# Reading a nanobody interface on a HicB-family protein

The target was a bacterial HicB-family protein, annotated as a predicted nuclease of the RNase H fold, and the sequence may cover just one domain. The site combined an acidic helical face with a neighbouring loop and strands.

Target sequence: MNSYLHYKDYIGSVVFSEDDEVFHGKVIGIKDLLSFEGDSVSALIEDFHDAIDEYLEYCNENGKKPEKPFKGSFNVRIQPDLHRAAALAASASGKTLNAFVEDAIRLNIINTEQQ

Starting nanobody: QVQLVESGGGMVQPGGSLRLSCAASGFIFIFRSMSWVRRAPGKGPEWVSTISPLGKKTSYAESVEGRFTISRDNAKNTLYLQMNSLKPEDTALYYCAKGNPERRGLRRAYWGQGTQVTVSS

Predicted starting complex, target first:
């Protein structure tokens, strides 16, 4: 079971550095590297909120649409034989390739959660 | 590891000018607002100025507005404070800070070691 920070639809993961006696974190699910840190839980949470608010300001100033995590679209690279087999199986089942893959992901997540 | 190294302080007569610099590393500079904070002898920290990530928005404490100018060079990961018309009350240890304490009050996101500015006759 993992604990994550949440703010304005962003998710932050956290690790503790014993050597530095500091929490380090990063926003997950986006390409831009947003990091934060703190030497206490309160300081860490404050820096997480600040990093996100300031990223949104950067995006606004740069005319950039802020990245949002987990939009339901991502790139994968799979073996050509598997790609062909998935496309044929999806067609035979009356599904788009996207729908076929989504169903496969759903089933795999369900199986992982039952382990 | 976040590192902020201030420089450019010194002694100056009233009415004089100084330009402070802050070299930043250990984080993505252009994603963060940057601020100057100062601490006069025997006093708590005082927010001086903040600049947005691309420098399009700036804000200043009332006591320095019109006299100080904050800027940043994102290609060099460097923050600046141009201080003009300096007064004895500007005497303080000046710190570069990551973040925007104006919005959330004075809190230690991360500060450097500071550079001393002394304004005296």
């Amino acid at each position: 079971m993992n604990s994550y920070l949440h703010y304005k639809d962003y998710i932050g993961s956290v690790v503790f550095s014993e050597d530095d006696e500091v929490f380090h974190g990063k926003v997950i699910g986006i390409k831009d590297l947003l990091s934060f840190e703190g030497d206490s839980v309160s300081a860490l949470i404050e820096d997480f909120h600040d990093a996100i608010d300031e990223y949104l300001e950067y995006c606004n100033e740069n005319g950039k649409k802020p990245e949002k995590p987990f939009k339901g679209s991502f790139n994968v690279r799979i073996q050509p034989d598997l790609h062909r087999a998935a496309a044929l199986a999806a067609s035979a089942s009356g599904k788009t390739l996207n729908a076929f893959v989504e169903d496969a992901i759903r089933l795999n997540i369900i199986n992982t959660e039952q382990q | 590891q976040v590192q902020l190294v201030e420089s450019g302080g010194g002694m100056v007569q009233p009415g004089g000018s100084l330009r402070l610099s802050c070299a930043a590393s250990g984080f993505i500079f252009i994603f963060r607002s940057m601020s100057w904070v100062r601490r006069a002898p025997g006093k708590g920290p005082e927010w001086v100025s903040t600049i947005s990530p691309l420098g399009k928005k700036t804000s200043y404490a009332e006591s320095v507005e019109g006299r100080f100018t904050i800027s940043r060079d994102n290609a060099k990961n460097t923050l600046y404070l141009q201080m003009n018309s300096l007064k004895p009350e500007d005497t303080a240890l000046y710190y570069c800070a990551k973040g925007n304490p104006e919005r959330r009050g004075l809190r230690r996101a991360y500060w450097g070691q500071g550079t001393q500015v002394t304004v005296s006759s």

All structures and binding outcomes here were computed, and none was measured. Numbering runs sequentially along each chain, without an antibody scheme. Each trial edited the best nanobody so far, the incumbent.

## CDR1 and its neighbours

Trial 1 changed Phe31 to Tyr and Arg32 to His, and predicted recognition deteriorated sharply. Binder Phe31 had nestled among target Asp32, Leu33, Leu34, Tyr55 and Tyr58, while Arg32 formed salt bridges with target Asp47 and Glu54 and touched Ala51. The variant could not be placed reliably, but a hydroxyl may have suited that largely hydrophobic patch poorly, and histidine is shorter than arginine and mostly neutral.

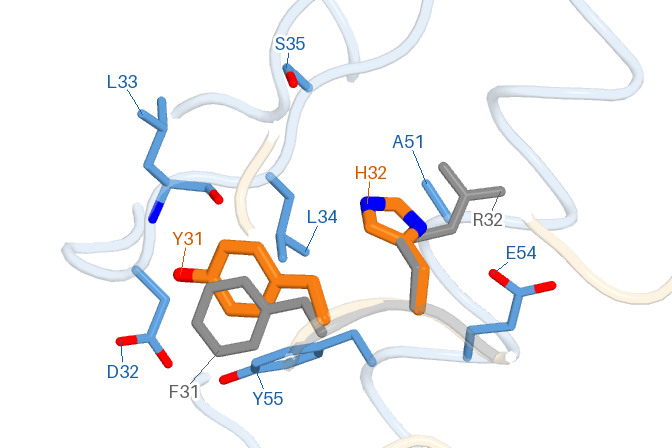
Phe31 to Tyr and Arg32 to His are overlaid on the earlier pose near target Leu34, Glu54 and Tyr55, with old side chains gray, new ones orange and target residues blue. Throughout, dashed lines are the polar contacts of just the one model drawn; only those that persist from model to model count as bonds in the text.

In trial 2, predicted binding with Ile30 to Pro and Lys56 to Val trailed the incumbent's. Binder Ile30 had leaned on target Tyr58, and Lys56 had hydrogen-bonded to the backbone of target Glu61. With no dependable structure, the loss could not be traced to either edit.

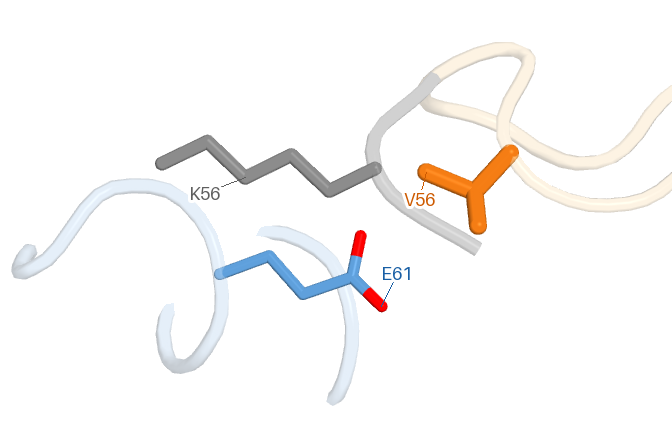
Lys56 to Val is shown beside target Glu61.

Trial 3 brought Arg32 to Lys and Ser33 to Phe; modelled binding deteriorated. No trustworthy pose emerged. Lysine kept the charge but perhaps could not span target Asp47 and Glu54, while phenylalanine may have crowded the spot where serine met Glu54.

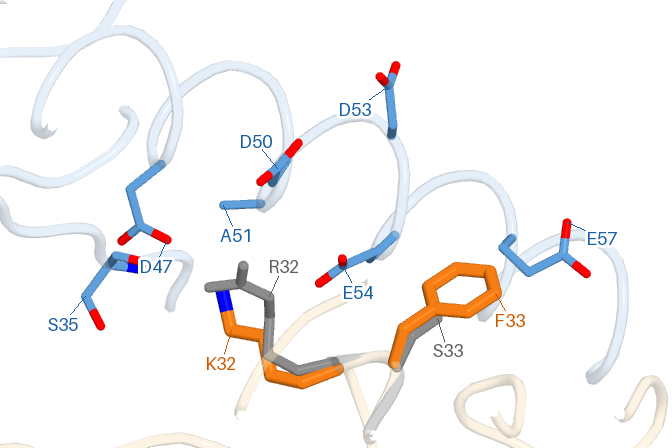
Arg32 to Lys and Ser33 to Phe are overlaid on the earlier pose near target Asp47, Glu54 and Glu57.

With Phe31 to Tyr and Arg32 to Lys, the trial 4 binder was predicted to grip worse. Its placement was uncertain, but the loss was milder than in trial 1, which differed only by having histidine at position 32. That suggested positive charge mattered there.

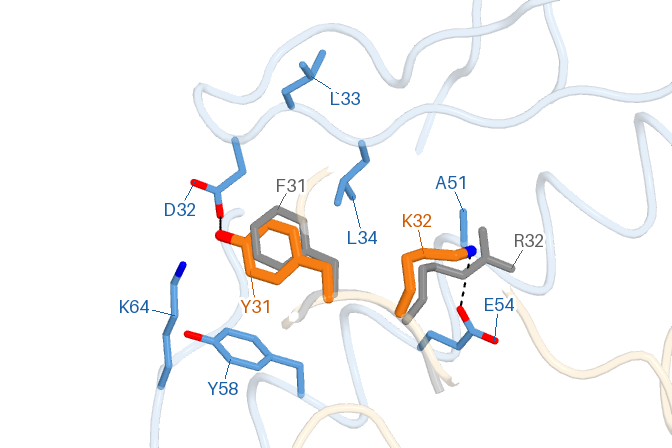
Phe31 to Tyr and Arg32 to Lys appear with target Leu34, Glu54 and Tyr58.

## CDR3, the helical face and the hydrophobic patch

Take trial 5, Ile28 to Pro and Arg103 to Lys. The pair helped predicted binding greatly, and this variant replaced the start as incumbent. Binder Pro28 rested against target Leu33, which isoleucine had only grazed, and may also have stiffened CDR1. Binder Lys103 paired with target Asp50 and Asp53, whereas arginine had shared target Glu54 with binder Arg32. Elsewhere, binder Val2 gained contact with target Glu37, and binder Lys57 lost its packing against target Glu57. Neither edit was tested alone.

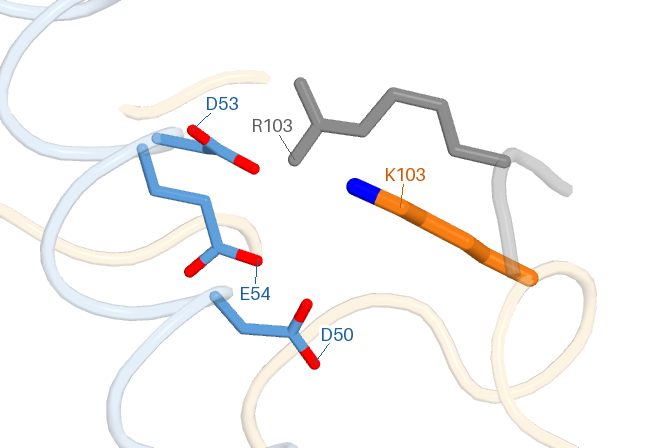
Arg103 to Lys is shown with target Asp50, Asp53 and Glu54.

Trial 6, Phe31 to Val with Lys56 to Ser, was a large loss for computed binding. The pose was unresolved, but valine was probably too small to cover the hydrophobic patch, and serine possibly too short to reach target Glu61.

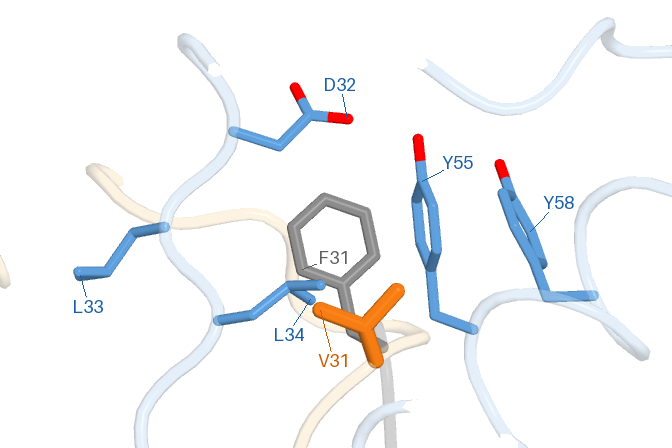
Phe31 to Val appears with target Leu33, Leu34, Tyr55 and Tyr58.

When trial 7 changed Phe31 to Trp and Ser33 to Tyr, predicted recognition fell steeply. Binder Trp31 kept most of the old packing and hydrogen-bonded to the backbone of target Leu33. Binder Tyr33 added a hydrogen bond to target Glu57, and binder Lys57 gained a salt bridge to target Glu61. These contacts did not explain the loss, though the extra bulk may have strained the fit.

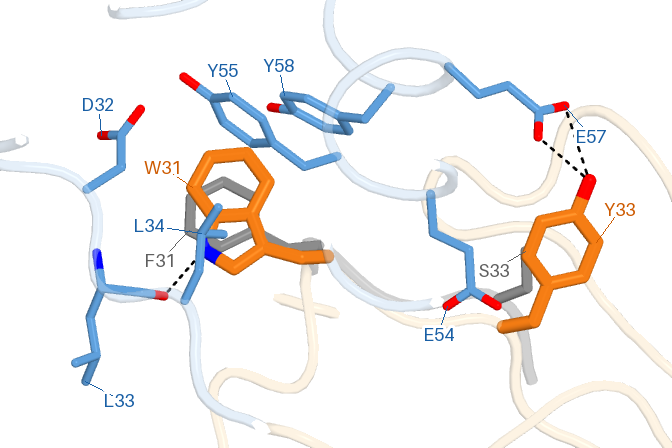
Phe31 to Trp and Ser33 to Tyr are shown with target Leu33, Glu54, Glu57 and Tyr58.

In trial 8, modelled binding with Arg32 to Ile and Pro53 to Ile lagged far behind the incumbent's. Isoleucine could not replace arginine's salt bridges, and binder Pro53, which had sat against target Glu54 and Tyr58, may have shaped CDR2. There was no reliable pose to check either idea.

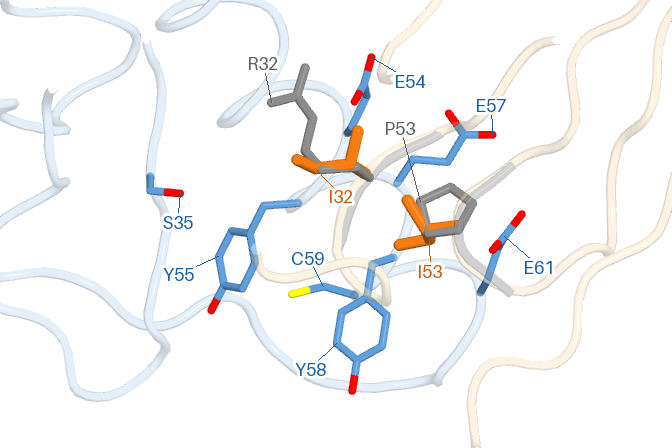
Arg32 to Ile and Pro53 to Ile are overlaid on the earlier pose near target Glu54, Glu57 and Tyr58.

Trial 9 brought Gly55 to Tyr and Arg104 to Asn; expected binding deteriorated badly. Binder Gly55 had only brushed target Glu61, while Arg104 lay against target Glu46 and formed a salt bridge with Asp50. The variant's placement was unclear, leaving lost charge and lost backbone freedom both plausible.

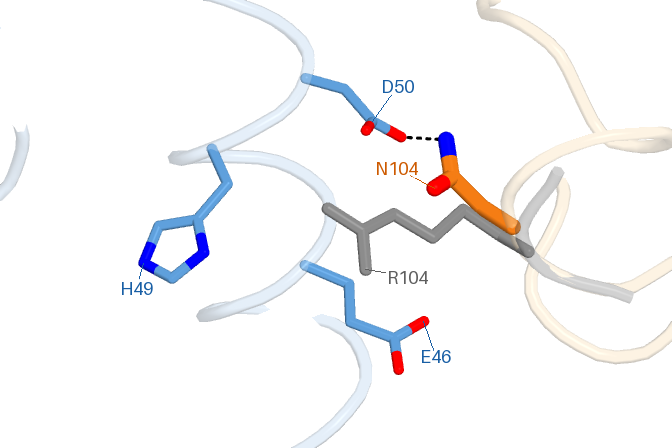
Arg104 to Asn appears with target Glu46, His49 and Asp50.

## CDR2 and the end of the helix

With Lys56 to Trp and Lys103 to Arg, the trial 10 binder was predicted to grip far worse. Binder Trp56 still touched target Glu61 but lacked the hydrogen bond to its backbone. Binder Arg103 kept target Asp50 and let go of Asp53, while binder Arg104 gained a salt bridge to target Asp47. Together with trial 5, this hinted that lysine suited position 103, although the bulky tryptophan could also have been responsible.

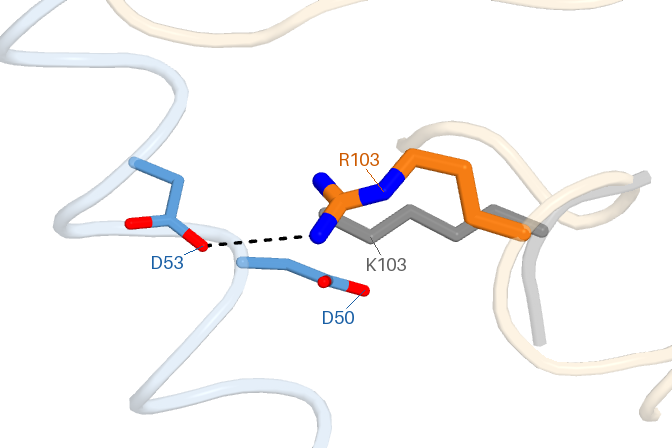
Lys103 to Arg is shown with target Asp50 and Asp53.

Consider trial 11, Leu54 to Gly and Lys56 to Ile. The pair helped predicted binding, and both edits joined the incumbent. Binder Gly54 kept the backbone hydrogen bond to target Glu61 but gave up leucine's packing on target Tyr58, Glu61 and Asn62. Binder Ile56 touched Glu61 without hydrogen-bonding, and binder Lys103 lost its bridge to target Asp53. These losses did not account for the improvement; perhaps glycine let the turn relax.

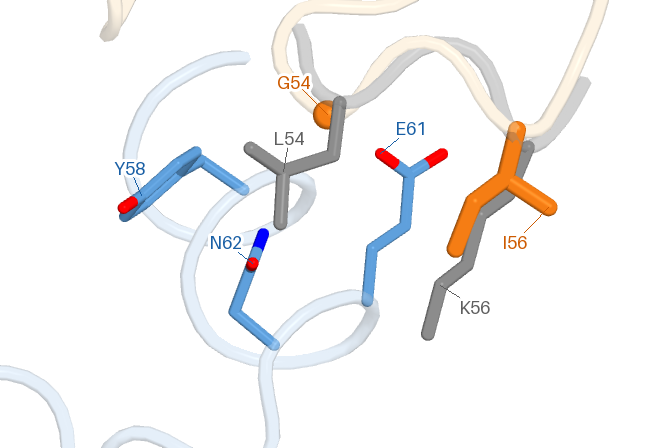
Leu54 to Gly and Lys56 to Ile appear with target Tyr58, Glu61 and Asn62.

Trial 12, Ser33 to Gly with Gly54 to Tyr, was a heavy loss for modelled binding. Binder Gly33 kept its backbone hydrogen bond to target Glu54 but lost the packing, and binder Arg104 no longer packed against target Asp50. Binder Tyr54 covered target Tyr58, Glu61 and Asn62, hydrogen-bonding to the last. As in trial 11, more contact at position 54 went with the poorer prediction.

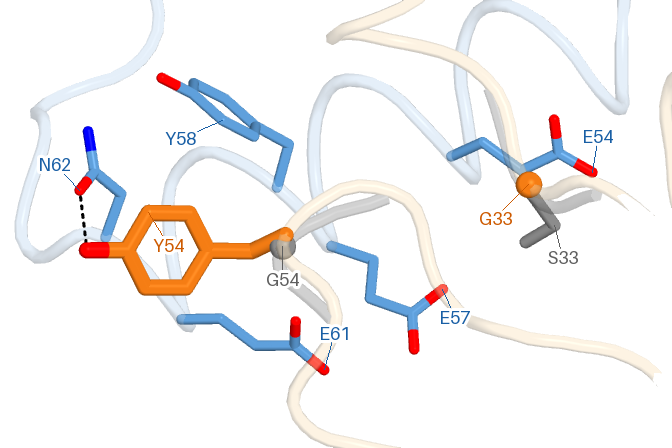
Gly54 to Tyr and Ser33 to Gly are shown with target Glu54, Tyr58, Glu61 and Asn62.

## The rim and the centre

When trial 13 changed Arg107 to Thr and Tyr110 to Asp, predicted recognition continued about unaltered, and the incumbent stayed. Binder position 107 lost its salt bridge to target Glu46. Binder Tyr110 had packed against target Glu37 and hydrogen-bonded to its backbone, whereas aspartate put a like charge nearby. The contacts alone suggested a loss, so water may have screened these charges.

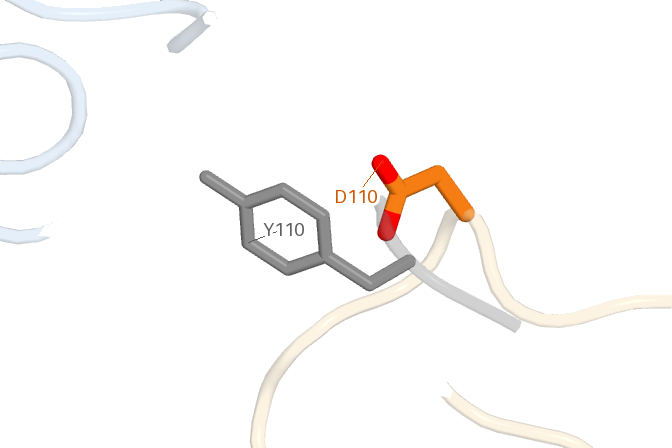
Tyr110 to Asp is shown with the old binder overlaid on the new pose and no target residue near enough to draw.

In trial 14, computed binding with Phe31 to Ile and Gly55 to Leu fell far short of the incumbent's. Binder Ile31 reached only target Leu34 and Tyr58, and Leu55, like glycine, hardly met target Glu61. Binder Ser52 lost its hydrogen bond to Glu61, binder Pro53 left target Glu57, and binder Ser33 traded packing for a hydrogen bond at target Glu54. Poorer filling of the patch, or a distorted CDR2 turn, may have unsettled these neighbours.

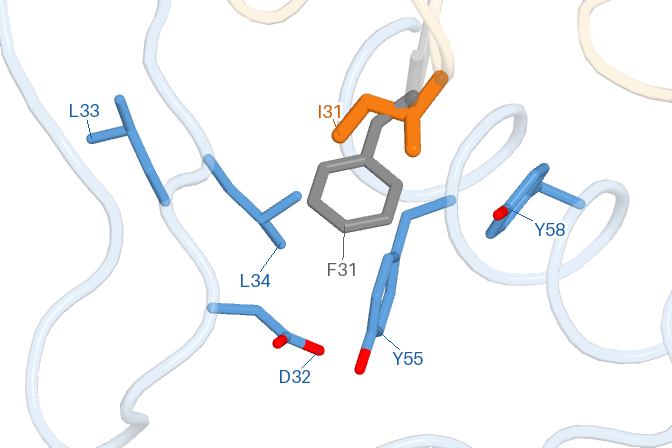
Phe31 to Ile appears with target Asp32, Leu33, Leu34, Tyr55 and Tyr58.

Trial 15 brought Phe27 to Tyr and Lys57 to Pro; predicted binding declined. Either ring at binder position 27 only skimmed target Ser35. Proline removed the salt bridge to target Glu57, and binder Ile56 slipped off target Glu61, making the CDR2 edit the likelier, though unproven, cause.

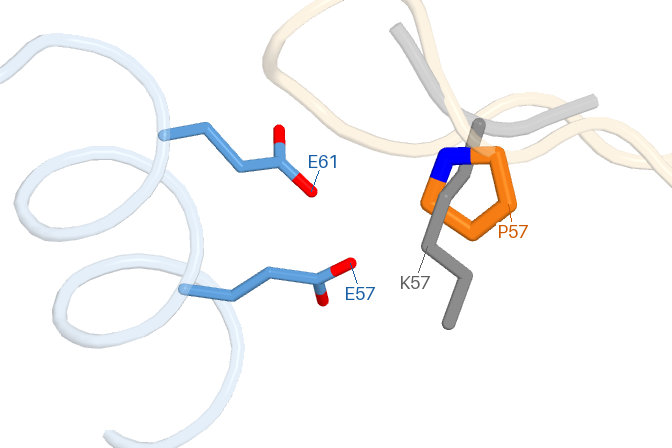
Lys57 to Pro is shown with target Glu57 and Glu61.

With Arg32 to Ile and Ser52 to Tyr, the trial 16 binder was expected to grip much worse. No credible pose was obtained. The charge facing target Asp47 and Glu54 was gone again, and tyrosine may not have fitted where serine had hydrogen-bonded to target Glu61.

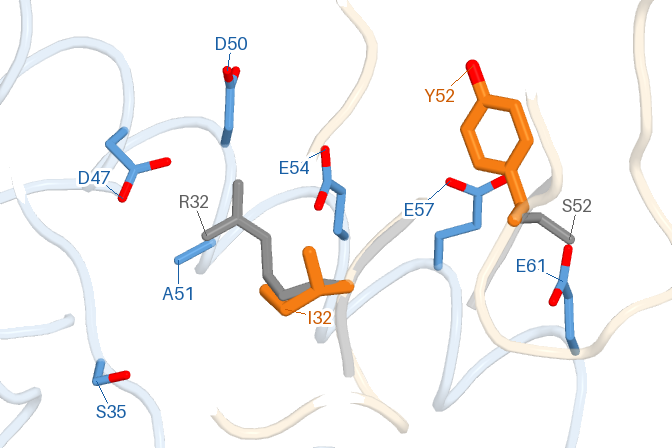
Arg32 to Ile and Ser52 to Tyr are overlaid on the earlier pose near target Asp47, Glu54 and Glu61.

## The whole interface

The best design was the trial 11 variant, carrying Ile28 to Pro, Leu54 to Gly, Lys56 to Ile and Arg103 to Lys. Its predicted binding ranked far above the start's, with moderate confidence in the modelled interface.

Final nanobody: QVQLVESGGGMVQPGGSLRLSCAASGFPFIFRSMSWVRRAPGKGPEWVSTISPGGIKTSYAESVEGRFTISRDNAKNTLYLQMNSLKPEDTALYYCAKGNPEKRGLRRAYWGQGTQVTVSS

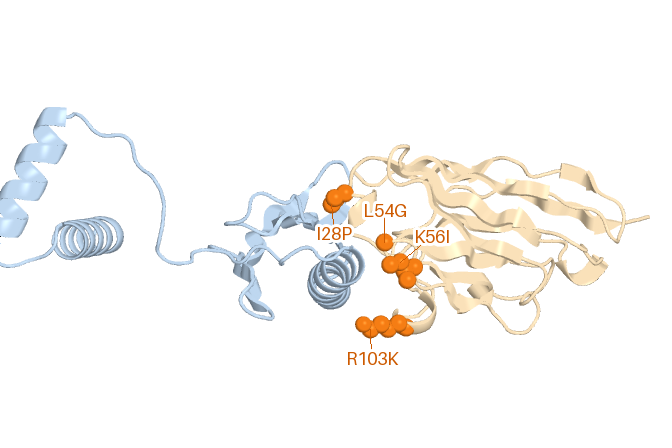
The final complex is shown with the target pale blue, the binder pale orange and side chains that differ from the start as orange spheres.

Because edits came in pairs, preferences at single positions remained inferences. In CDR1, the predictions favored Phe31 on the hydrophobic patch, Arg32 between target Asp47 and Glu54, and a small serine at 33. In CDR2, they favored a compact Ser52, Pro53, Gly54 and Gly55 turn, with Ile56 against target Glu61. Along the acidic helix, they favored positive side chains at binder Lys57, Arg104 and Lys103, the last in company with Pro28. Binder Arg107 and Tyr110 appeared replaceable.

The predictions went against variants that resized Phe31, replaced Arg32, removed the charge at 57 or 104, or put bulk at 33, 52, 54 or 55, even where the larger side chain added contacts.